A single tryptophan, the only one in its chain, lay on a strand at the site examined here, on an ArsR family transcriptional regulator from Zetaproteobacteria. The binder was a nanobody (VHH), and each mutant was made from the best design so far, termed the template. Every structure and binding effect described here was predicted by computation, and none was measured.

Target sequence: MELLHLFKGLADPVRLRITHLLSQRDELCVCHLTDALSLPQSTVSRHLNTLRSSGLVQAERRGKWVYYCMAHANAHVDVLSALIRQSAIADEELQQDLENLNESIC

Starting nanobody sequence: QVQLVESGGGLVQPGGRLRLSCAASGFTFSIYPYQWYRQSPGTERELVAAIKNNDGDTDYGDSVKGRFTISRDNAKTTVYLEMNSLKPEDTATYYCSAYDVWRTYWGRGTQVTVSS

Here is the predicted structure of the unmutated complex.
Amino acid sequence: MELLHLFKGLADPVRLRITHLLSQRDELCVCHLTDALSLPQSTVSRHLNTLRSSGLVQAERRGKWVYYCMAHANAHVDVLSALIRQSAIADEELQQDLENLNESIC
Amino acid sequence: QVQLVESGGGLVQPGGRLRLSCAASGFTFSIYPYQWYRQSPGTERELVAAIKNNDGDTDYGDSVKGRFTISRDNAKTTVYLEMNSLKPEDTATYYCSAYDVWRTYWGRGTQVTVSS
Repeated sequence: MELLHLFKGLADPVRLRITHLLSQRDELCVCHLTDALSLPQSTVSRHLNTLRSSGLVQAERRGKWVYYCMAHANAHVDVLSALIRQSAIADEELQQDLENLNESIC
Repeated sequence: QVQLVESGGGLVQPGGRLRLSCAASGFTFSIYPYQWYRQSPGTERELVAAIKNNDGDTDYGDSVKGRFTISRDNAKTTVYLEMNSLKPEDTATYYCSAYDVWRTYWGRGTQVTVSS
């Protein structure tokens, strides 16, 4: 049940914040996610693993660094990304995360 | 707007050396990571080297470790790839890229040909 796994992956406040940021960029390195969310890297990495297992995101290693993006090849993921971006317009926490991301330095 | 311009490619014999340069403009260069990638016809782009802020944190593809060195000069806004002990397998178009937290930007590439 592919769609159920996608919804289960999104059913968490931190994972929703991560996917929102990923939906706004072509790709993000983990360090920028931890900066934007103000969460420990271990917490962010655990949630990224869950998102990847659910089929929502993909990872690419570039040497010792890992970059994540939304899993664009899945049409359901594209629809969910658009929904998240639309719902985030009026969400103060999601907008704050995006503002923090814009100032992140790694 | 971001611009990346590679130079320094050319024809060299096996065992030779080259120095590639990537001149960057359009963003704060000292705080963003840079990479060198290469691609031969019929293959996927592969990571050659990556560097984060300053010269402190680098990584390399397995096939070039010990032979290639990436570095950056923030005053000149330029990234370098020192290529030593060149092999025919290093023949490729070499691309400079930069990541600004929005996306990865690419230069047009410079050709390196290693042949005897």

Residues were numbered sequentially along each chain, without an antibody scheme, and all mutations were in the nanobody.

The first mutant carried I31->T in CDR1, and its predicted affinity was compromised. Neither it nor the starting design could be placed reliably on the target, so no contact explained the cost of the smaller, more polar side chain.

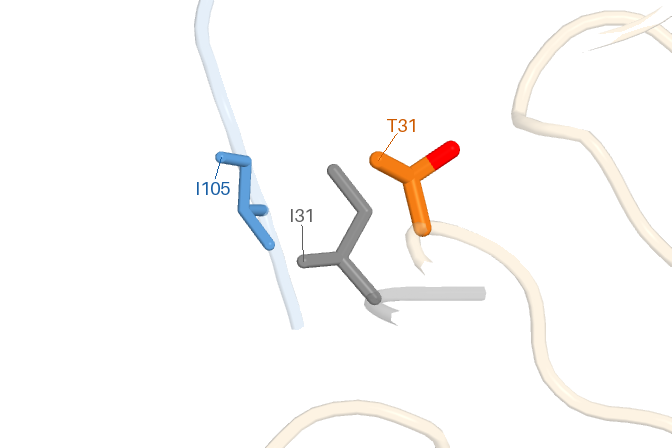
I31->T near target I105, with the old side chain gray, the new one orange and the target blue. Here and below, any dashes link polar atoms that lie close in one sampled model; only those that persist from model to model count as bonds in the text.

Against the template, T104->S in CDR3 likely lost on predicted binding. The mutation removed a methyl group and kept the hydroxyl, but the binding geometry remained uncertain and offered no explanation.

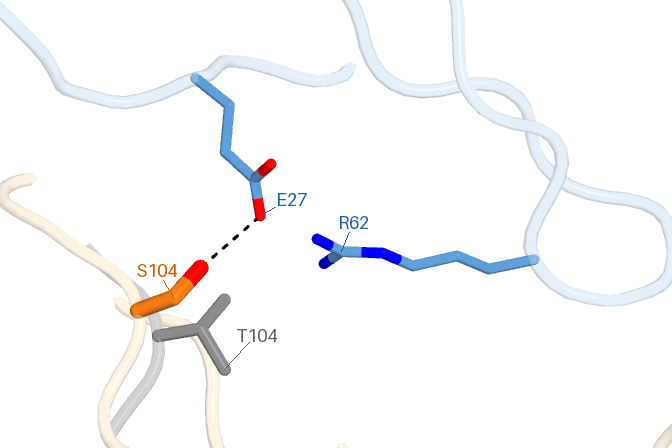
T104->S with target E27 and R62.

Together, D57->Q in CDR2 and V101->H in CDR3 presumably made the binder inferior to the template in modelled binding. One removed a negative charge and the other replaced a small aliphatic group with a polar ring. Their effects could not be separated, and no dependable complex emerged.

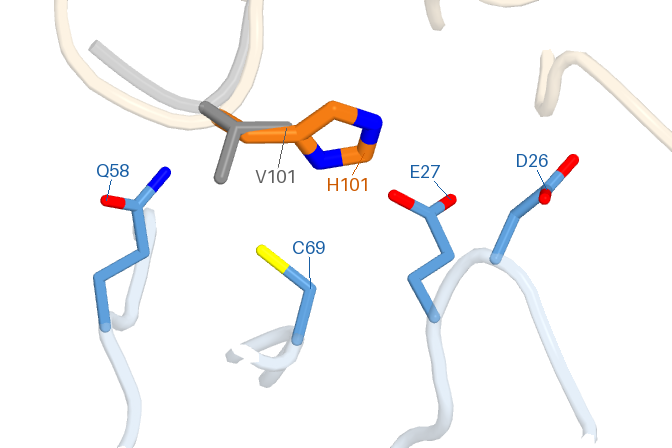
V101->H with target D26, E27, Q58 and C69, the old binder superposed on the new pose.

When R103->G was applied in CDR3, binding was predicted to strengthen. G103 made no persistent contact with the target, so the benefit was probably indirect: losing a long cationic side chain, or gaining backbone freedom, may have let the loop settle against the target. This mutant became the template.

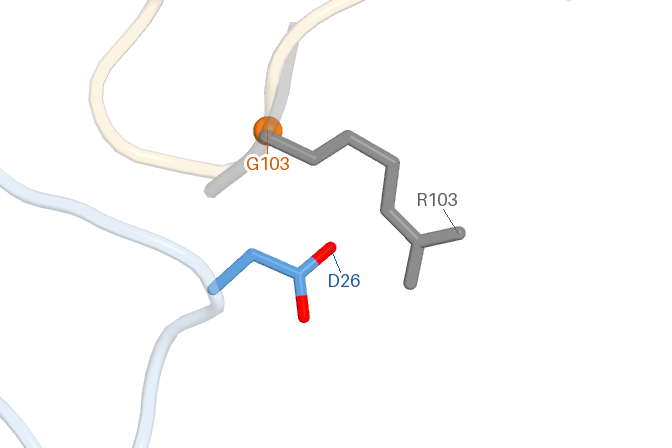
R103->G with target D26.

With V101->P in CDR3, the binder appeared to hold the target more tightly in the model. V101 had made a backbone hydrogen bond to target R25 and rested against target H32 and L101. P101 instead lay against target R25, L28 and H32 and formed main-chain hydrogen bonds with target D26 and E27. Nearby, binder Y99 traded a hydrogen bond to target H32 for one to the backbone of target E27, and binder W102 lost contact with target N102. Proline restricts the backbone, and may have held its own carbonyl toward the target loop while its ring supplied nonpolar contact. The mutation was carried forward.

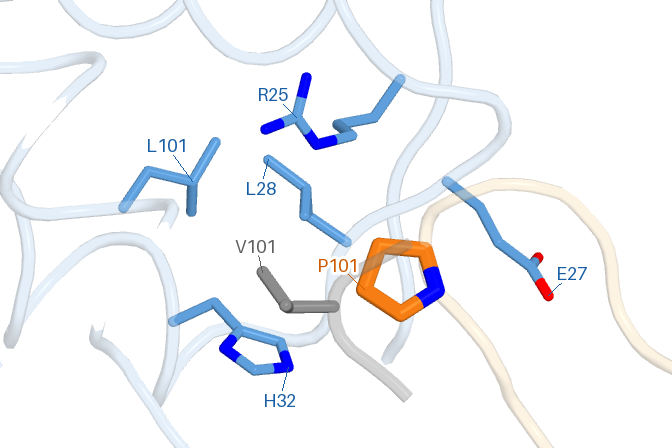
V101->P with target R25, E27, L28, H32 and L101.

For D59->K in CDR2 combined with Y99->E in CDR3, predicted affinity was severely compromised. D59 had contacted target G63, K64 and W65 and hydrogen-bonded to the K64 backbone. Y99 had hydrogen-bonded to the backbone of target E27 and C29, while lying against both and against target L28, H32 and Y67. The mutant had no well-defined binding mode. Besides removing an aromatic ring, it may have set like charges beside target K64 and E27, though neither mutation could be blamed alone.

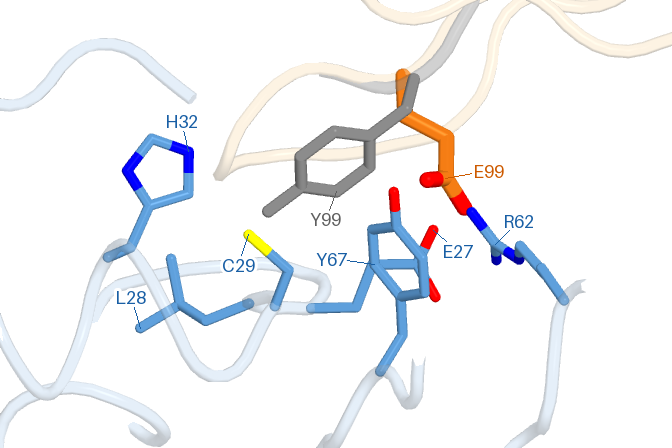
Y99->E with target E27, L28, C29, H32, R62 and Y67, the mutant superposed on the earlier design's pose.

Against the template, the CDR2 pair K52->R and N53->A likely won on predicted binding, by a wide margin. K52 had touched target W65, whereas R52 reached both W65 and the target's terminal C106. N53 had simply rested against C106, whereas A53 formed a main-chain hydrogen bond with it. Binder P33 also gained contact with C106, and binder N54 met target I105 and hydrogen-bonded to the C106 backbone. In exchange, binder Y99 lost contact with target L28, and binder T104 lost a hydrogen bond to target E27. The broad guanidinium group and the small alanine plausibly helped seat the target's C terminus, although their shares were not isolated. Both entered the template.

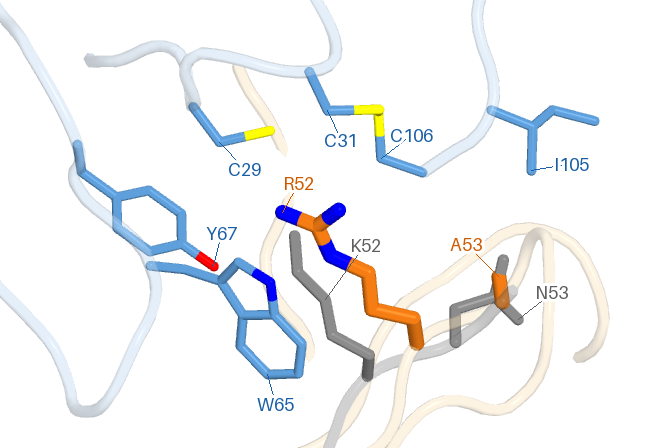
K52->R and N53->A with target C29, C31, W65, Y67, I105 and C106.

In terms of computed binding, W102->E in CDR3 presumably made the binder inferior to the template. W102 had lain against target R25, and E102 kept that contact and added a salt bridge. An exposed ion pair often gains little over hydration, and this one may not have repaid the loss of nonpolar surface.

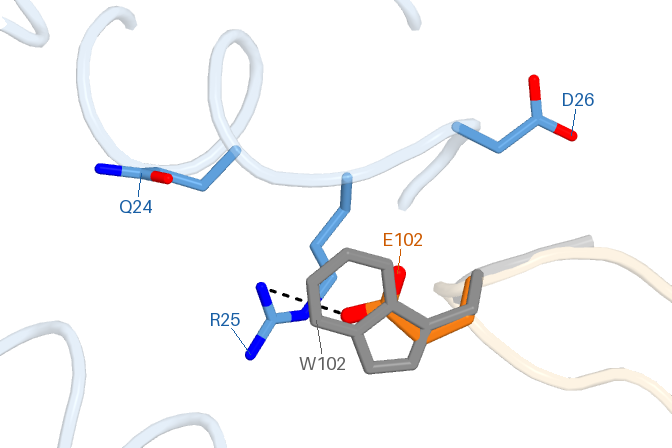
W102->E with target Q24, R25 and D26.

When P101->L was applied in CDR3, binding was expected to weaken sharply. Proline had fitted against target R25, L28 and H32 and bonded to the backbone of target D26 and E27, but the leucine mutant could not be positioned with confidence. As valine had also fared worse, the position seemed to depend on proline's compact, constrained shape more than on hydrophobicity.

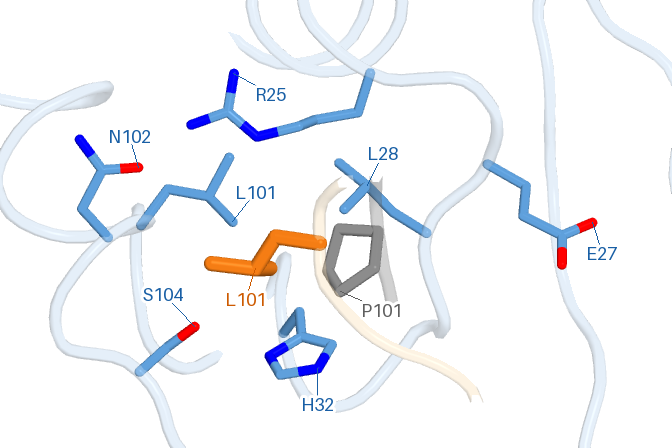
Binder P101->L with target R25, E27, L28, H32, L101, N102 and S104.

With T58->D and D59->Y in CDR2, the binder appeared to bind far less tightly in the prediction. The T58 backbone had hydrogen-bonded to target K64, while D59 had bonded to the K64 backbone and contacted target K64 and W65. No reliable arrangement was found for the mutant. Both mutants lacking D59 had fared very poorly, which suggested a need for its short hydrogen-bond acceptor, but each carried a second mutation.

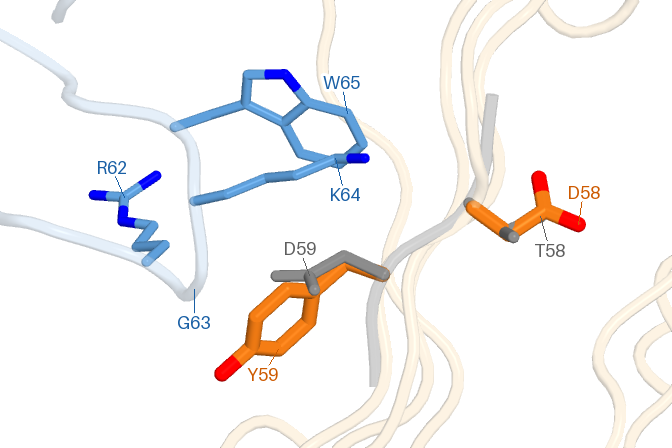
T58->D and D59->Y with target R62, G63, K64 and W65, the mutant superposed on the earlier design's pose.

Predicted affinity for P33->N in CDR1 was greatly compromised. P33 had sat against target C106, whereas N33 only grazed target Y67 and C106. Binder R52 gained hydrogen bonds to both, and binder Y99 regained target L28. However, the hydrogen bonds from binder A53, T58 and Y99 to target C106, K64 and E27, respectively, disappeared. The rigid, nonpolar proline may thus have kept several parts of the interface in register.

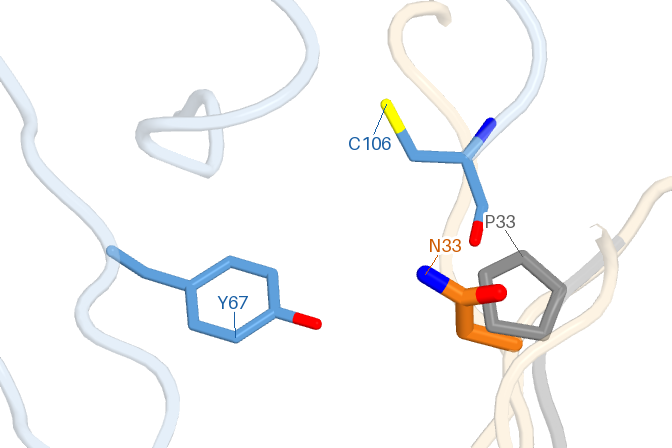
P33->N with target Y67 and C106.

Against the template, Y34->M in CDR1 likely lost heavily on predicted binding. Neither residue engaged the target consistently, so contacts did not explain the result. The aromatic ring may have supported the binding loops from within the nanobody.

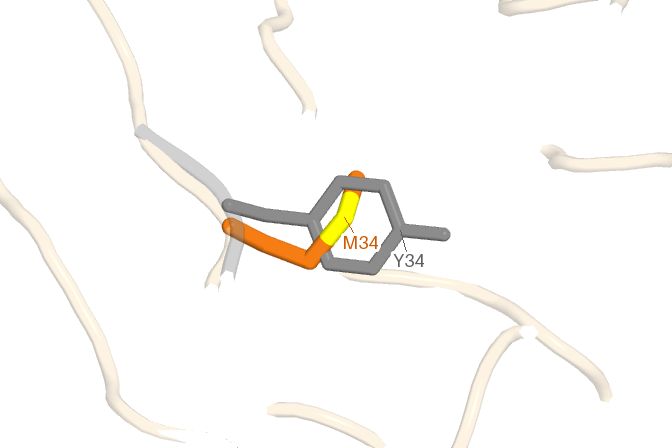
Y34->M, with no target residue near enough to be drawn.

In modelled binding, N54->K in CDR2 presumably left the binder on par with the template. K54 no longer lay against target I105, but kept the contact and main-chain hydrogen bond with target C106. Reliance on the backbone probably accounted for this tolerance. The template retained N54.

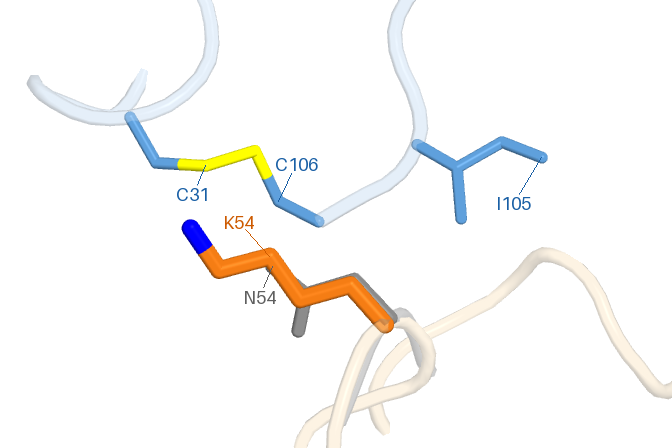
N54->K with target C31, I105 and C106.

When D100->N was applied in CDR3, binding was predicted to weaken greatly. D100 had made no lasting target contact, and N100 merely brushed target H32. Yet binder P101 lost its main-chain hydrogen bonds with target D26 and E27, as did binder N54 with target C106. Since the two side chains are nearly the same size, the carboxylate may have been needed to organize the loop.

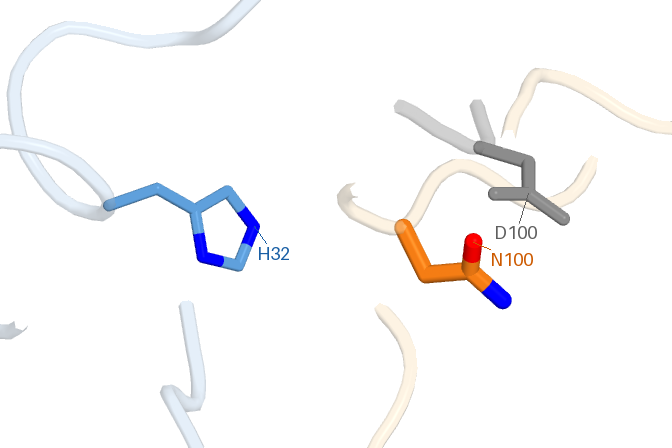
D100->N with target H32.

With I31->T, now made in the current template, the binder appeared to bind about as tightly in the model. Both side chains rested against target I105, probably because threonine keeps a branched shape and a methyl group. The same mutation had been unfavorable in the starting design, so its effect seemed to depend on the surrounding sequence. It was not adopted.

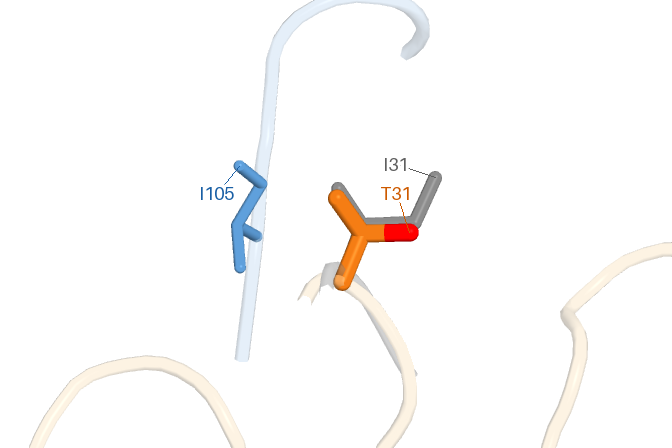
I31->T with target I105.

Predicted affinity for W102->L in CDR3 was essentially unaltered, and the template kept W102. Leucine lay against target R25 as tryptophan had. Taken with the glutamate mutant, this suggested that nonpolar surface mattered beside that arginine, and that it need not be aromatic.

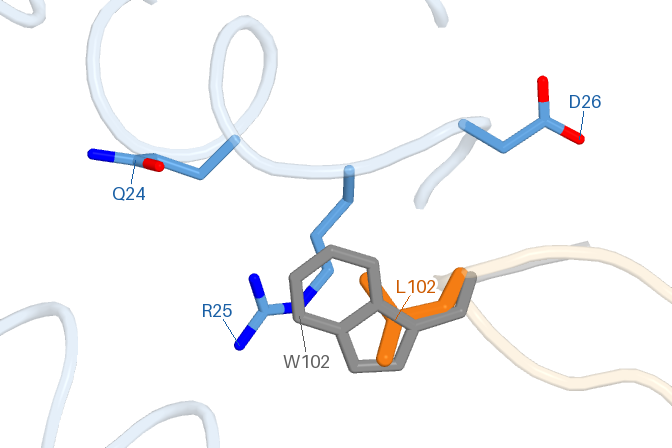
W102->L with target Q24, R25 and D26.

Against the template, Y99->L in CDR3 likely lost on predicted binding by a large margin. Y99 had hydrogen-bonded to the backbone of target E27 and C29 and nestled among those residues and target H32 and Y67. The mutant's placement was unresolved. Leucine lacks tyrosine's flat ring and hydroxyl, as did the earlier glutamate, and either feature may have been essential.

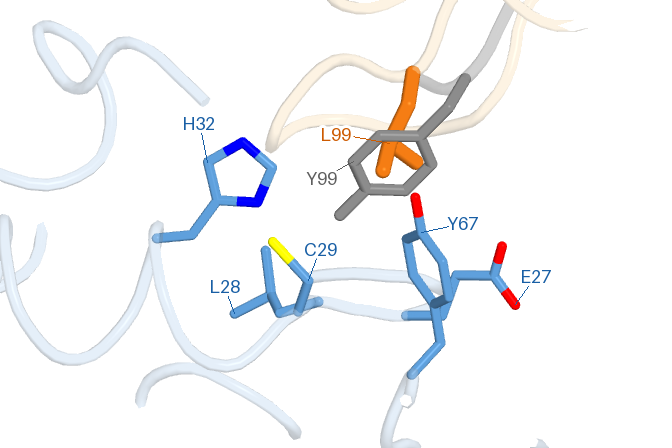
Y99->L with target E27, L28, C29, H32 and Y67.

The best design overall carried K52->R, N53->A, V101->P and R103->G. It had a confidently modelled interface and was predicted to bind far better than the starting nanobody.

Final nanobody sequence: QVQLVESGGGLVQPGGRLRLSCAASGFTFSIYPYQWYRQSPGTERELVAAIRANDGDTDYGDSVKGRFTISRDNAKTTVYLEMNSLKPEDTATYYCSAYDPWGTYWGRGTQVTVSS

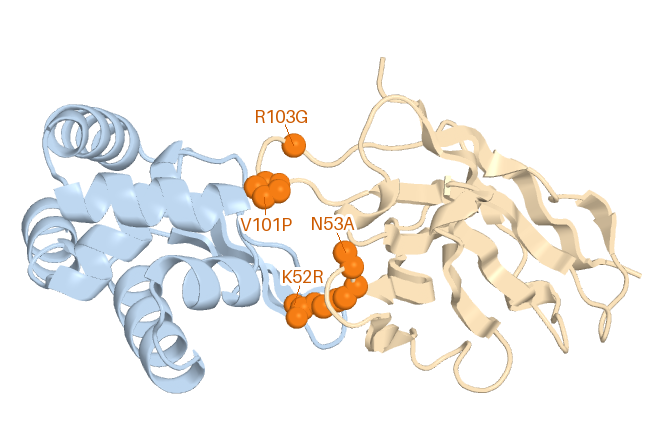
The final complex, with the target pale blue, the binder pale orange and the side chains that differ from the start as orange spheres.

Against this target, the predictions favored a binder that engaged three patches, each partly through the target's backbone. At target R25 to H32, they favored tyrosine at binder position 99, proline at 101 and a large nonpolar residue at 102, supported by aspartate at 100 and glycine at 103. At target R62 to W65, the favored design placed framework L47 against R62, A50 against W65 and D57 in a salt bridge with K64, while binder T58 and D59 hydrogen-bonded to K64; none of these was varied alone. At target I105 and C106, the predictions favored proline at binder position 33 and the pairing of arginine at 52 with alanine at 53, while positions 31 and 54 tolerated threonine and lysine, respectively. They disfavored leucine at binder position 99 or 101, trading nonpolar contact for a salt bridge at 102, the paired mutations that removed D59, and the replacements tried for P33, Y34 and D100, even though the last two had no stable contact with the target.